# Shaping a minibinder against SepF

The binder covers a patch of the cell division protein SepF from Syntrophoarchaeum where a helix, strands and loops come together, with charged residues bordering hydrophobic ones. The starting design, a 65-residue minibinder, meets this surface mainly with its first and fourth helices. Every structure and outcome here comes from computational prediction, and binding was never measured.

Target sequence: MVKGFLDKLLNPQARLDEEEYIDLDLAQYEDIMDEEPAALYVKIAELTGVNDLPEVKKEVYNGNIVILDVALVKNDKISMDRTVKELKQVVADVRGDIAMAEHDTVIITPANVKVDRKKLVRKY

Starting binder sequence: SPEMTIEELRAFYNAFPVDEILEALESPEKLRAFAEENGFSEEEVEFFLANYPRVRSFVLIMVPQ

Backbone model:
Amino acid sequence: MVKGFLDKLLNPQARLDEEEYIDLDLAQYEDIMDEEPAALYVKIAELTGVNDLPEVKKEVYNGNIVILDVALVKNDKISMDRTVKELKQVVADVRGDIAMAEHDTVIITPANVKVDRKKLVRKY
Amino acid sequence: SPEMTIEELRAFYNAFPVDEILEALESPEKLRAFAEENGFSEEEVEFFLANYPRVRSFVLIMVPQ
Repeated sequence: MVKGFLDKLLNPQARLDEEEYIDLDLAQYEDIMDEEPAALYVKIAELTGVNDLPEVKKEVYNGNIVILDVALVKNDKISMDRTVKELKQVVADVRGDIAMAEHDTVIITPANVKVDRKKLVRKY
Repeated sequence: SPEMTIEELRAFYNAFPVDEILEALESPEKLRAFAEENGFSEEEVEFFLANYPRVRSFVLIMVPQ
């Protein structure tokens, strides 16, 4: 007899109960995985060679700040000349800023962000 | 070889007109001539030349657009 099949078709409430249970689980997952995007990011990068420049440039064009460690290439004139040229072009394009800080660090900023050359903390 | 500190780089950058520094940094030979004309000791000249790529890159980065 096919009575069990018809009972399943005639009882839509059992399917709603499953969907309600699944909805509760999804609500918990959405809370855990929910994150708000930032207005901009500060991206930390290390320059190992000129092949890293496209990703650095892309971040600045996208409106992010990049903190770039150039310690590995600082004494390589060819690599540094090219790096400075390309980063200054990005800065000009977006009307941002570029400056060097302590520890072989280059700071590159997008539009409306400036690097103040005056240090906030003075020793001695 | 000792590395120039950021304070030494800033002191050099601030001590001279930007146009003079930019010309001096076009080559190691021009940097030597500039340093000698400005009374740097032989030890100071060799220190700048040993750090030439870093001095050049610092100045090029820091010069306003």

Each round makes one mutation in the parent, meaning the best design so far, and compares the variant with it. All mutations are in the binder.

## Round 1

What happens when Glu7, in the first helix, is changed to Asp?

Result: The mutation is predicted to be helpful, and the variant becomes the parent. Like Glu, Asp7 forms a salt bridge with target Lys119 while lying near the similarly charged target Glu102. The shorter side chain may place its charge better, but the unchanged contacts do not explain the gain.

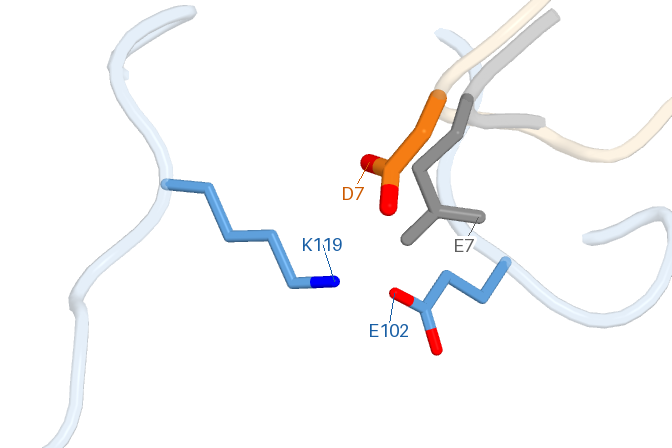
Glu7 to Asp beside target Glu102 and Lys119, with the old side chain gray, the new one orange and target residues blue. Only one of the repeated predictions is pictured each time, with dashes for its possible hydrogen bonds; the text counts only contacts that most of the models share.

## Round 2

How does Pro64 to Tyr, in the C-terminal tail, affect the design?

Result: It is predicted to be harmless but no improvement, so the parent stays. Pro64 only grazes target Lys88, whereas Tyr rests against it and makes a backbone hydrogen bond. Elsewhere, binder Glu3 trades its salt bridge with target Lys74 for hydrogen bonds to target His103. These gains and losses may cancel.

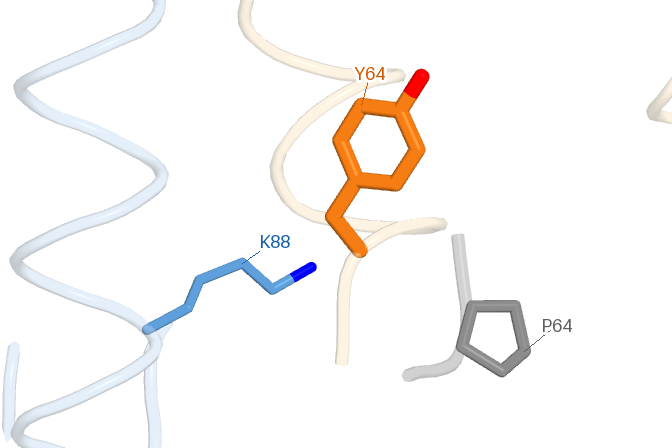
Pro64 to Tyr near target Lys88, with the old binder overlaid on the new pose.

## Round 3

What follows from Gln65 to Leu at the binder's last position?

Result: This mutation is expected to hurt and is dropped. Gln65 lies against target Val91, but with Leu the model cannot place the binder reliably. Although Val91 is hydrophobic, a chain end is usually exposed to water, which may favor the polar side chain.

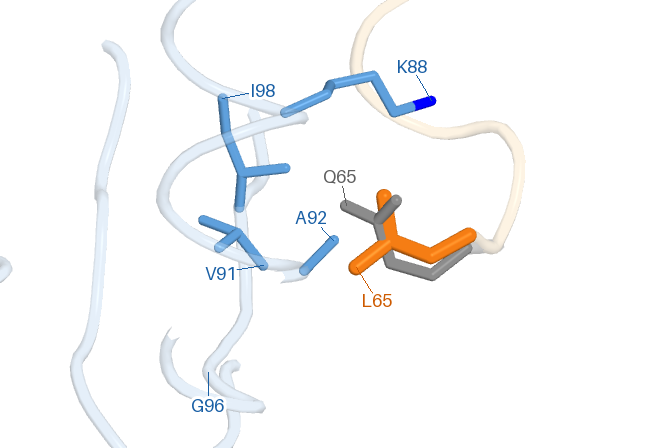
Gln65 to Leu with target Lys88, Val91, Ala92, Gly96 and Ile98.

## Round 4

What is the effect of Arg10 to His in the first helix?

Result: The prediction is essentially neutral, and Arg10 stays. His removes a positive charge near target Lys119 and touches target Arg117. Binder Ile6 gains contacts with target Met100 and Glu102, while the fourth helix loses some with target Lys74, Met80 and Ala99. Any relief from repulsion seems to be offset.

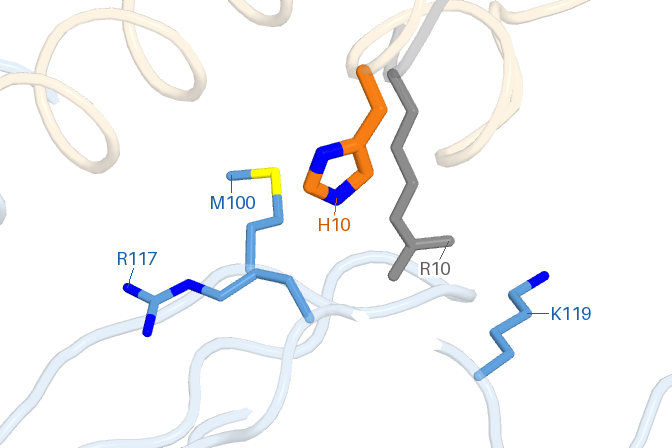
Arg10 to His with target Met100, Arg117 and Lys119.

## Round 5

How does the design respond to Met62 to Lys, at the end of the fourth helix?

Result: The change is predicted to be very harmful and is discarded. Met62 sits against target Ala99, Met100 and Arg117, and the Lys variant has no dependable docked position. A long, positive side chain probably fits poorly between hydrophobic residues and an arginine.

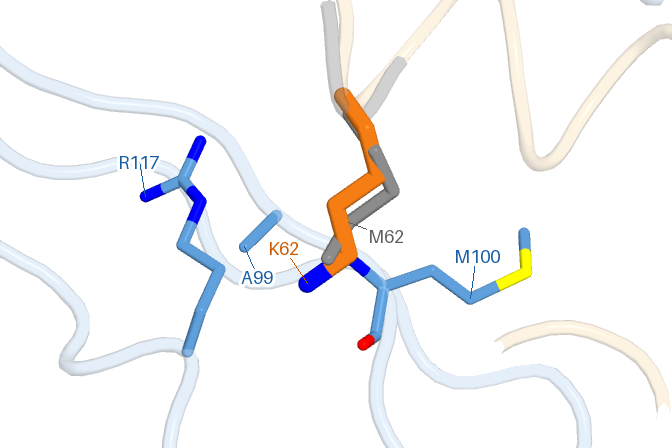
Met62 to Lys, overlaid on the parent's pose, with target Ala99, Met100 and Arg117.

## Round 6

What does Leu60 to Thr do in the fourth helix?

Result: It is expected to hurt badly, so Leu60 remains. Leu60 makes a backbone hydrogen bond with target Lys88, and with Thr the docking becomes uncertain. That bond alone does not explain the loss, since Thr has the same backbone. Its β-branched side chain suits helices less well and may unsettle this turn.

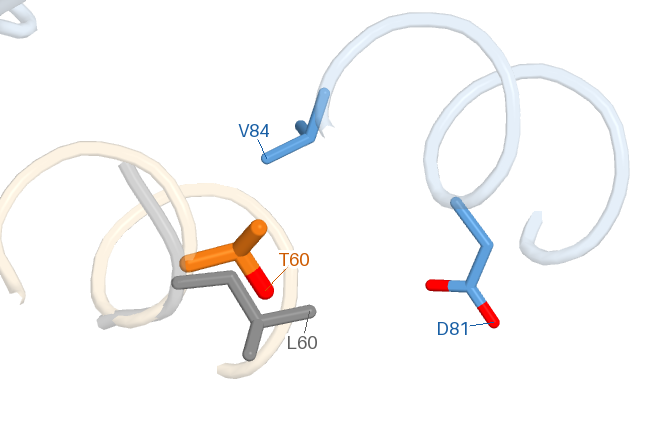
Leu60 to Thr, overlaid on the parent's pose, with target Asp81 and Val84.

## Round 7

What comes of Tyr52 to Asp, earlier in the same helix?

Result: A strongly harmful effect is predicted, and the parent is kept. Tyr52 lies against target Lys77, while the Asp variant cannot be placed with confidence. An acid might seem a natural partner for lysine, but the ring probably offers a surface for its hydrocarbon stem and may also support the binder's fold.

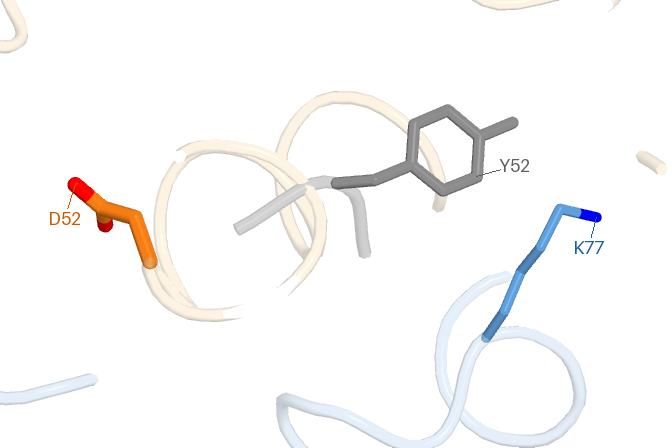
Tyr52 to Asp, overlaid on the parent's pose, with target Lys77.

## Round 8

How does Asp7 to Leu compare with the parent?

Result: Leu is expected to hurt and is not retained. It cannot form the salt bridge that Asp7 makes with target Lys119, and the predicted arrangement becomes unreliable. The attraction to Lys119 apparently outweighs any repulsion from nearby target Glu102.

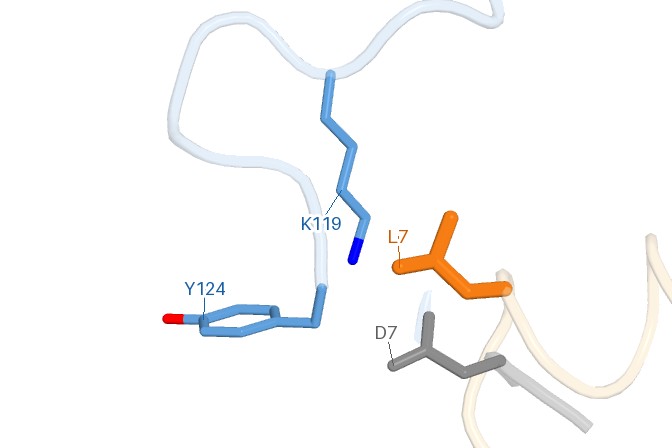
Asp7 to Leu with target Lys119 and Tyr124.

## Round 9

What about Asp7 to Tyr?

Result: This one is predicted to be very harmful, so Asp7 stays. The charged partner for target Lys119 is again removed, and no trustworthy complex emerges. Tyr can form hydrogen bonds, but these evidently do not replace the charge, and its bulk may add to the cost.

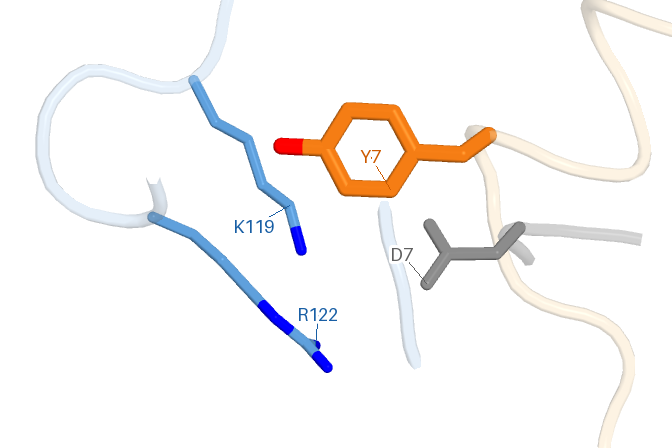
Asp7 to Tyr with target Lys119 and Arg122.

## Round 10

What happens with Met62 to Ser?

Result: The mutation is expected to help greatly, giving a new parent. Ser gives up the contacts Met62 makes with target Ala99, Met100 and Arg117 and keeps no persistent partner. Binder Glu3 moves from target Lys74 to His103, but the same switch brings no net benefit in round 2.

The contacts therefore do not account for the gain. Since Ser is favored over both Met and Lys, a small side chain may let the helix settle more comfortably.

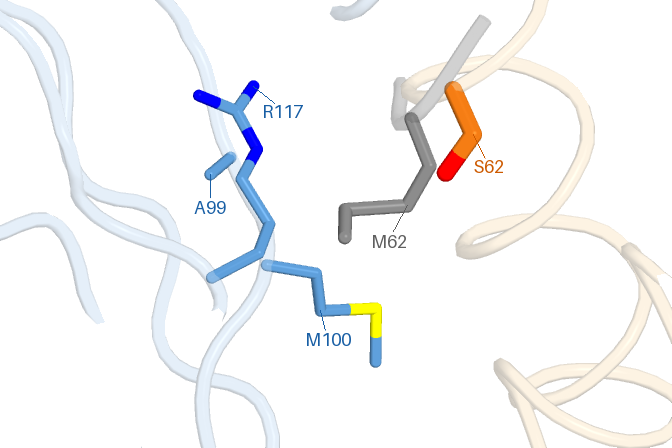
Met62 to Ser with target Ala99, Met100 and Arg117.

## Round 11

How does Pro53 to Met, within the fourth helix, change things?

Result: It is predicted to be helpful and is carried forward in the new parent. Pro53 touches target Asn75, whereas Met lies against target Lys77. Binder Arg54 gains a salt bridge with target Glu102, and binder Glu3 returns from target His103 to Lys74. Met may help by covering the lysine's stem, or by restoring the backbone NH that proline lacks.

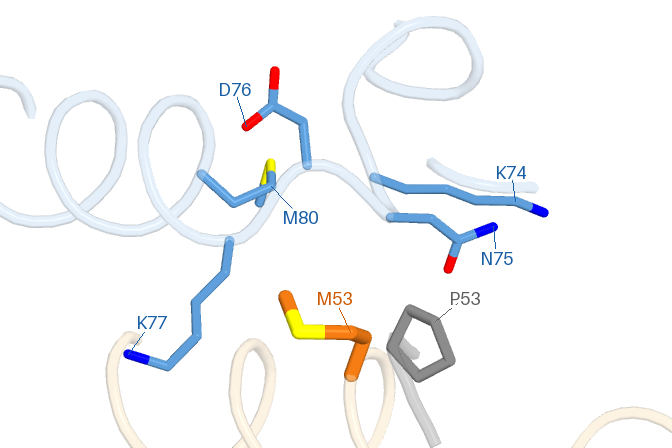
Pro53 to Met with target Lys74, Asn75, Asp76, Lys77 and Met80.

## Round 12

What does Arg56 to Asp do in the middle of the fourth helix?

Result: The mutation is expected to hurt severely and is rejected. Arg56 rests against target Lys77, despite their like charges, and forms a salt bridge with target Asp81. With Asp, the model finds no convincing placement. Reversing the charge probably turns attraction to Asp81 into repulsion.

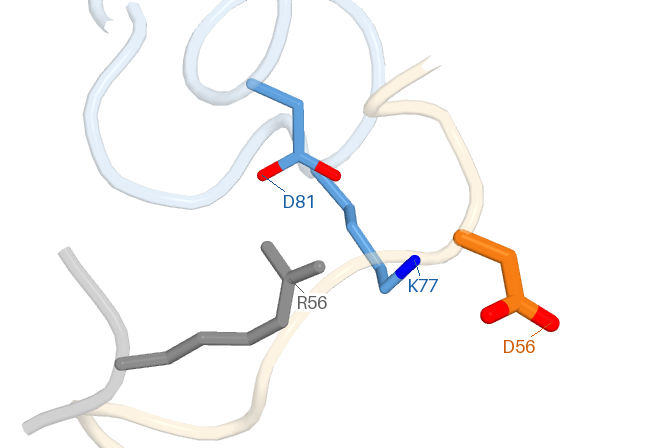
Arg56 to Asp, overlaid on the parent's pose, with target Lys77 and Asp81.

## Round 13

What is the outcome of Ile6 to Lys in the first helix?

Result: Lys is predicted to be very harmful, and Ile6 remains. Ile6 touches target Met100, Ala101 and Glu102, with a backbone hydrogen bond to Glu102. Lys still reaches Ala101 and Glu102 but loses Met100 and the hydrogen bond. Even beside an acid, this site seems to prefer a compact hydrophobic group.

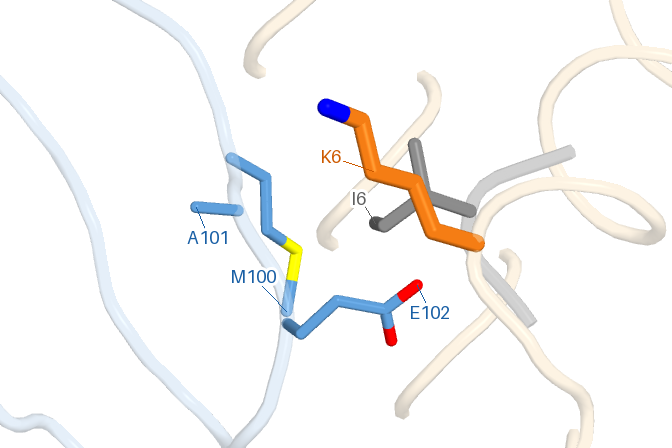
Ile6 to Lys with target Met100, Ala101 and Glu102.

## Round 14

How does Asp7 to Glu, the starting residue, fare in the current parent?

Result: The reversal is predicted to be harmless, with no gain, so Asp7 is kept. The salt bridge with target Lys119 fades to a glancing contact, while binder Met53 picks up target Asn75. Asp's advantage in round 1 thus appears to depend on the surrounding sequence, and either acid serves here.

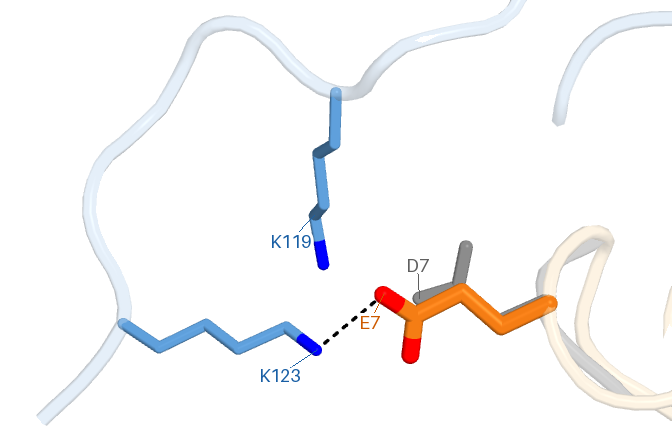
Asp7 to Glu with target Lys119 and Lys123.

## Round 15

What follows from Arg54 to Met in the fourth helix?

Result: This change is expected to hurt, leaving the parent in place. Met preserves Arg54's contact with target Met100 but loses its salt bridges with target Glu102 and Asp104. Binder Asp7 gains some contact with target Lys119, which does not compensate. Arginine probably suits this spot because it has both a nonpolar stem and a charged tip.

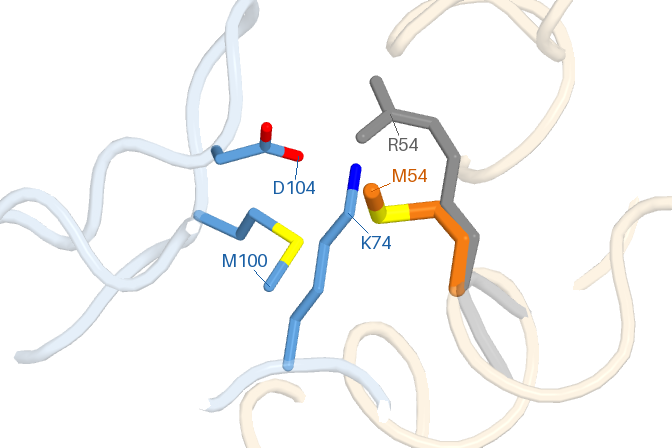
Arg54 to Met with target Lys74, Met100 and Asp104, the old binder overlaid on the new pose.

## Round 16

What is the effect of Ile61 to Glu, late in the fourth helix?

Result: The model predicts it to be very harmful, and it is set aside. Ile61 nestles among target Val84, Ile98, Ala99, Met100 and Val106, and the Glu variant has no reliable bound position. Burying a charge in this hydrophobic pocket likely means shedding water without gaining a partner.

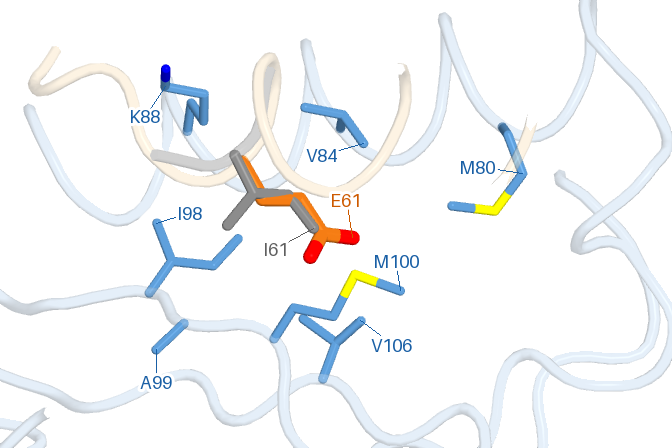
Ile61 to Glu, overlaid on the parent's pose, with target residues including Val84, Ile98, Ala99, Met100 and Val106.

## Round 17

How does the design take Phe58 to Leu, also in the fourth helix?

Result: Leu is expected to hurt badly, so Phe58 stays. The ring lies against target Met100, and without it the binder's placement becomes doubtful. Leu is hydrophobic too, which suggests that the size or flat shape of the ring matters, either against the methionine or within the binder.

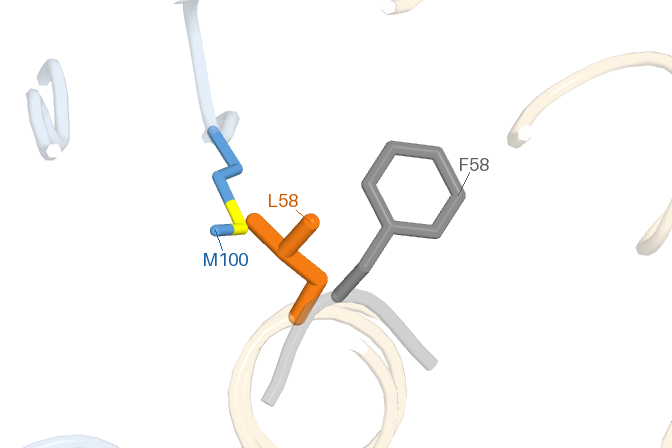
Phe58 to Leu, overlaid on the parent's pose, with target Met100.

## Round 18

What happens with Arg56 to Asn?

Result: The mutation is predicted to be strongly harmful and is not adopted. Asn makes a hydrogen bond to target Asp81 in place of the salt bridge and no longer touches target Lys77. The binder shifts, and its Ile61 loses target Met100. Together with round 12, this suggests a need for arginine's reach and positive charge.

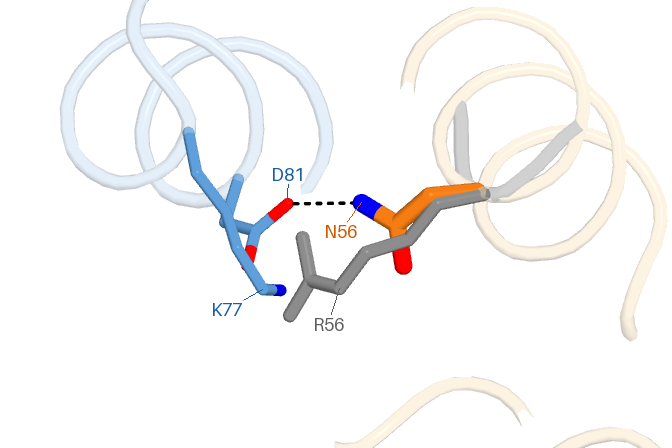
Arg56 to Asn with target Lys77 and Asp81, the old binder overlaid on the new pose.

## The final design

The best design is the parent from round 11, which carries Glu7 to Asp, Met62 to Ser and Pro53 to Met. It is predicted to be far better than the start, and its interface is modelled with confidence.

Final binder sequence: SPEMTIDELRAFYNAFPVDEILEALESPEKLRAFAEENGFSEEEVEFFLANYMRVRSFVLISVPQ

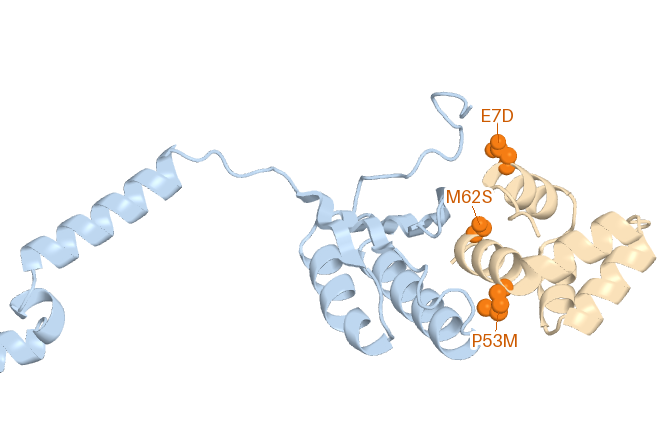
The final complex, with the target pale blue, the binder pale orange and side chains that differ from the start as orange spheres.

## What this target wants from a binder

The predictions favor a hydrophobic center: binder Ile61 in the pocket around target Val84, Ile98 and Val106, with binder Ile6 and an aromatic Phe58 against target Met100.

Around it, they favor matched charges. Binder Arg56 pairs with target Asp81, binder Arg54 with target Glu102 and Asp104, and an acid at binder position 7 with target Lys119.

Along the binder's fourth helix, they prefer Met to Pro at 53 and a small Ser at 62, even though Ser gives up contacts. They also favor keeping binder Leu60, Gln65 and Tyr52, although Tyr52 is not among the final contacts and may act indirectly.

They argue against charges at binder positions 6 and 61, long side chains at 62, a smaller aliphatic residue at 58, and removing the charges at 7, 54 or 56. Extra contact at binder position 64 brings no predicted benefit.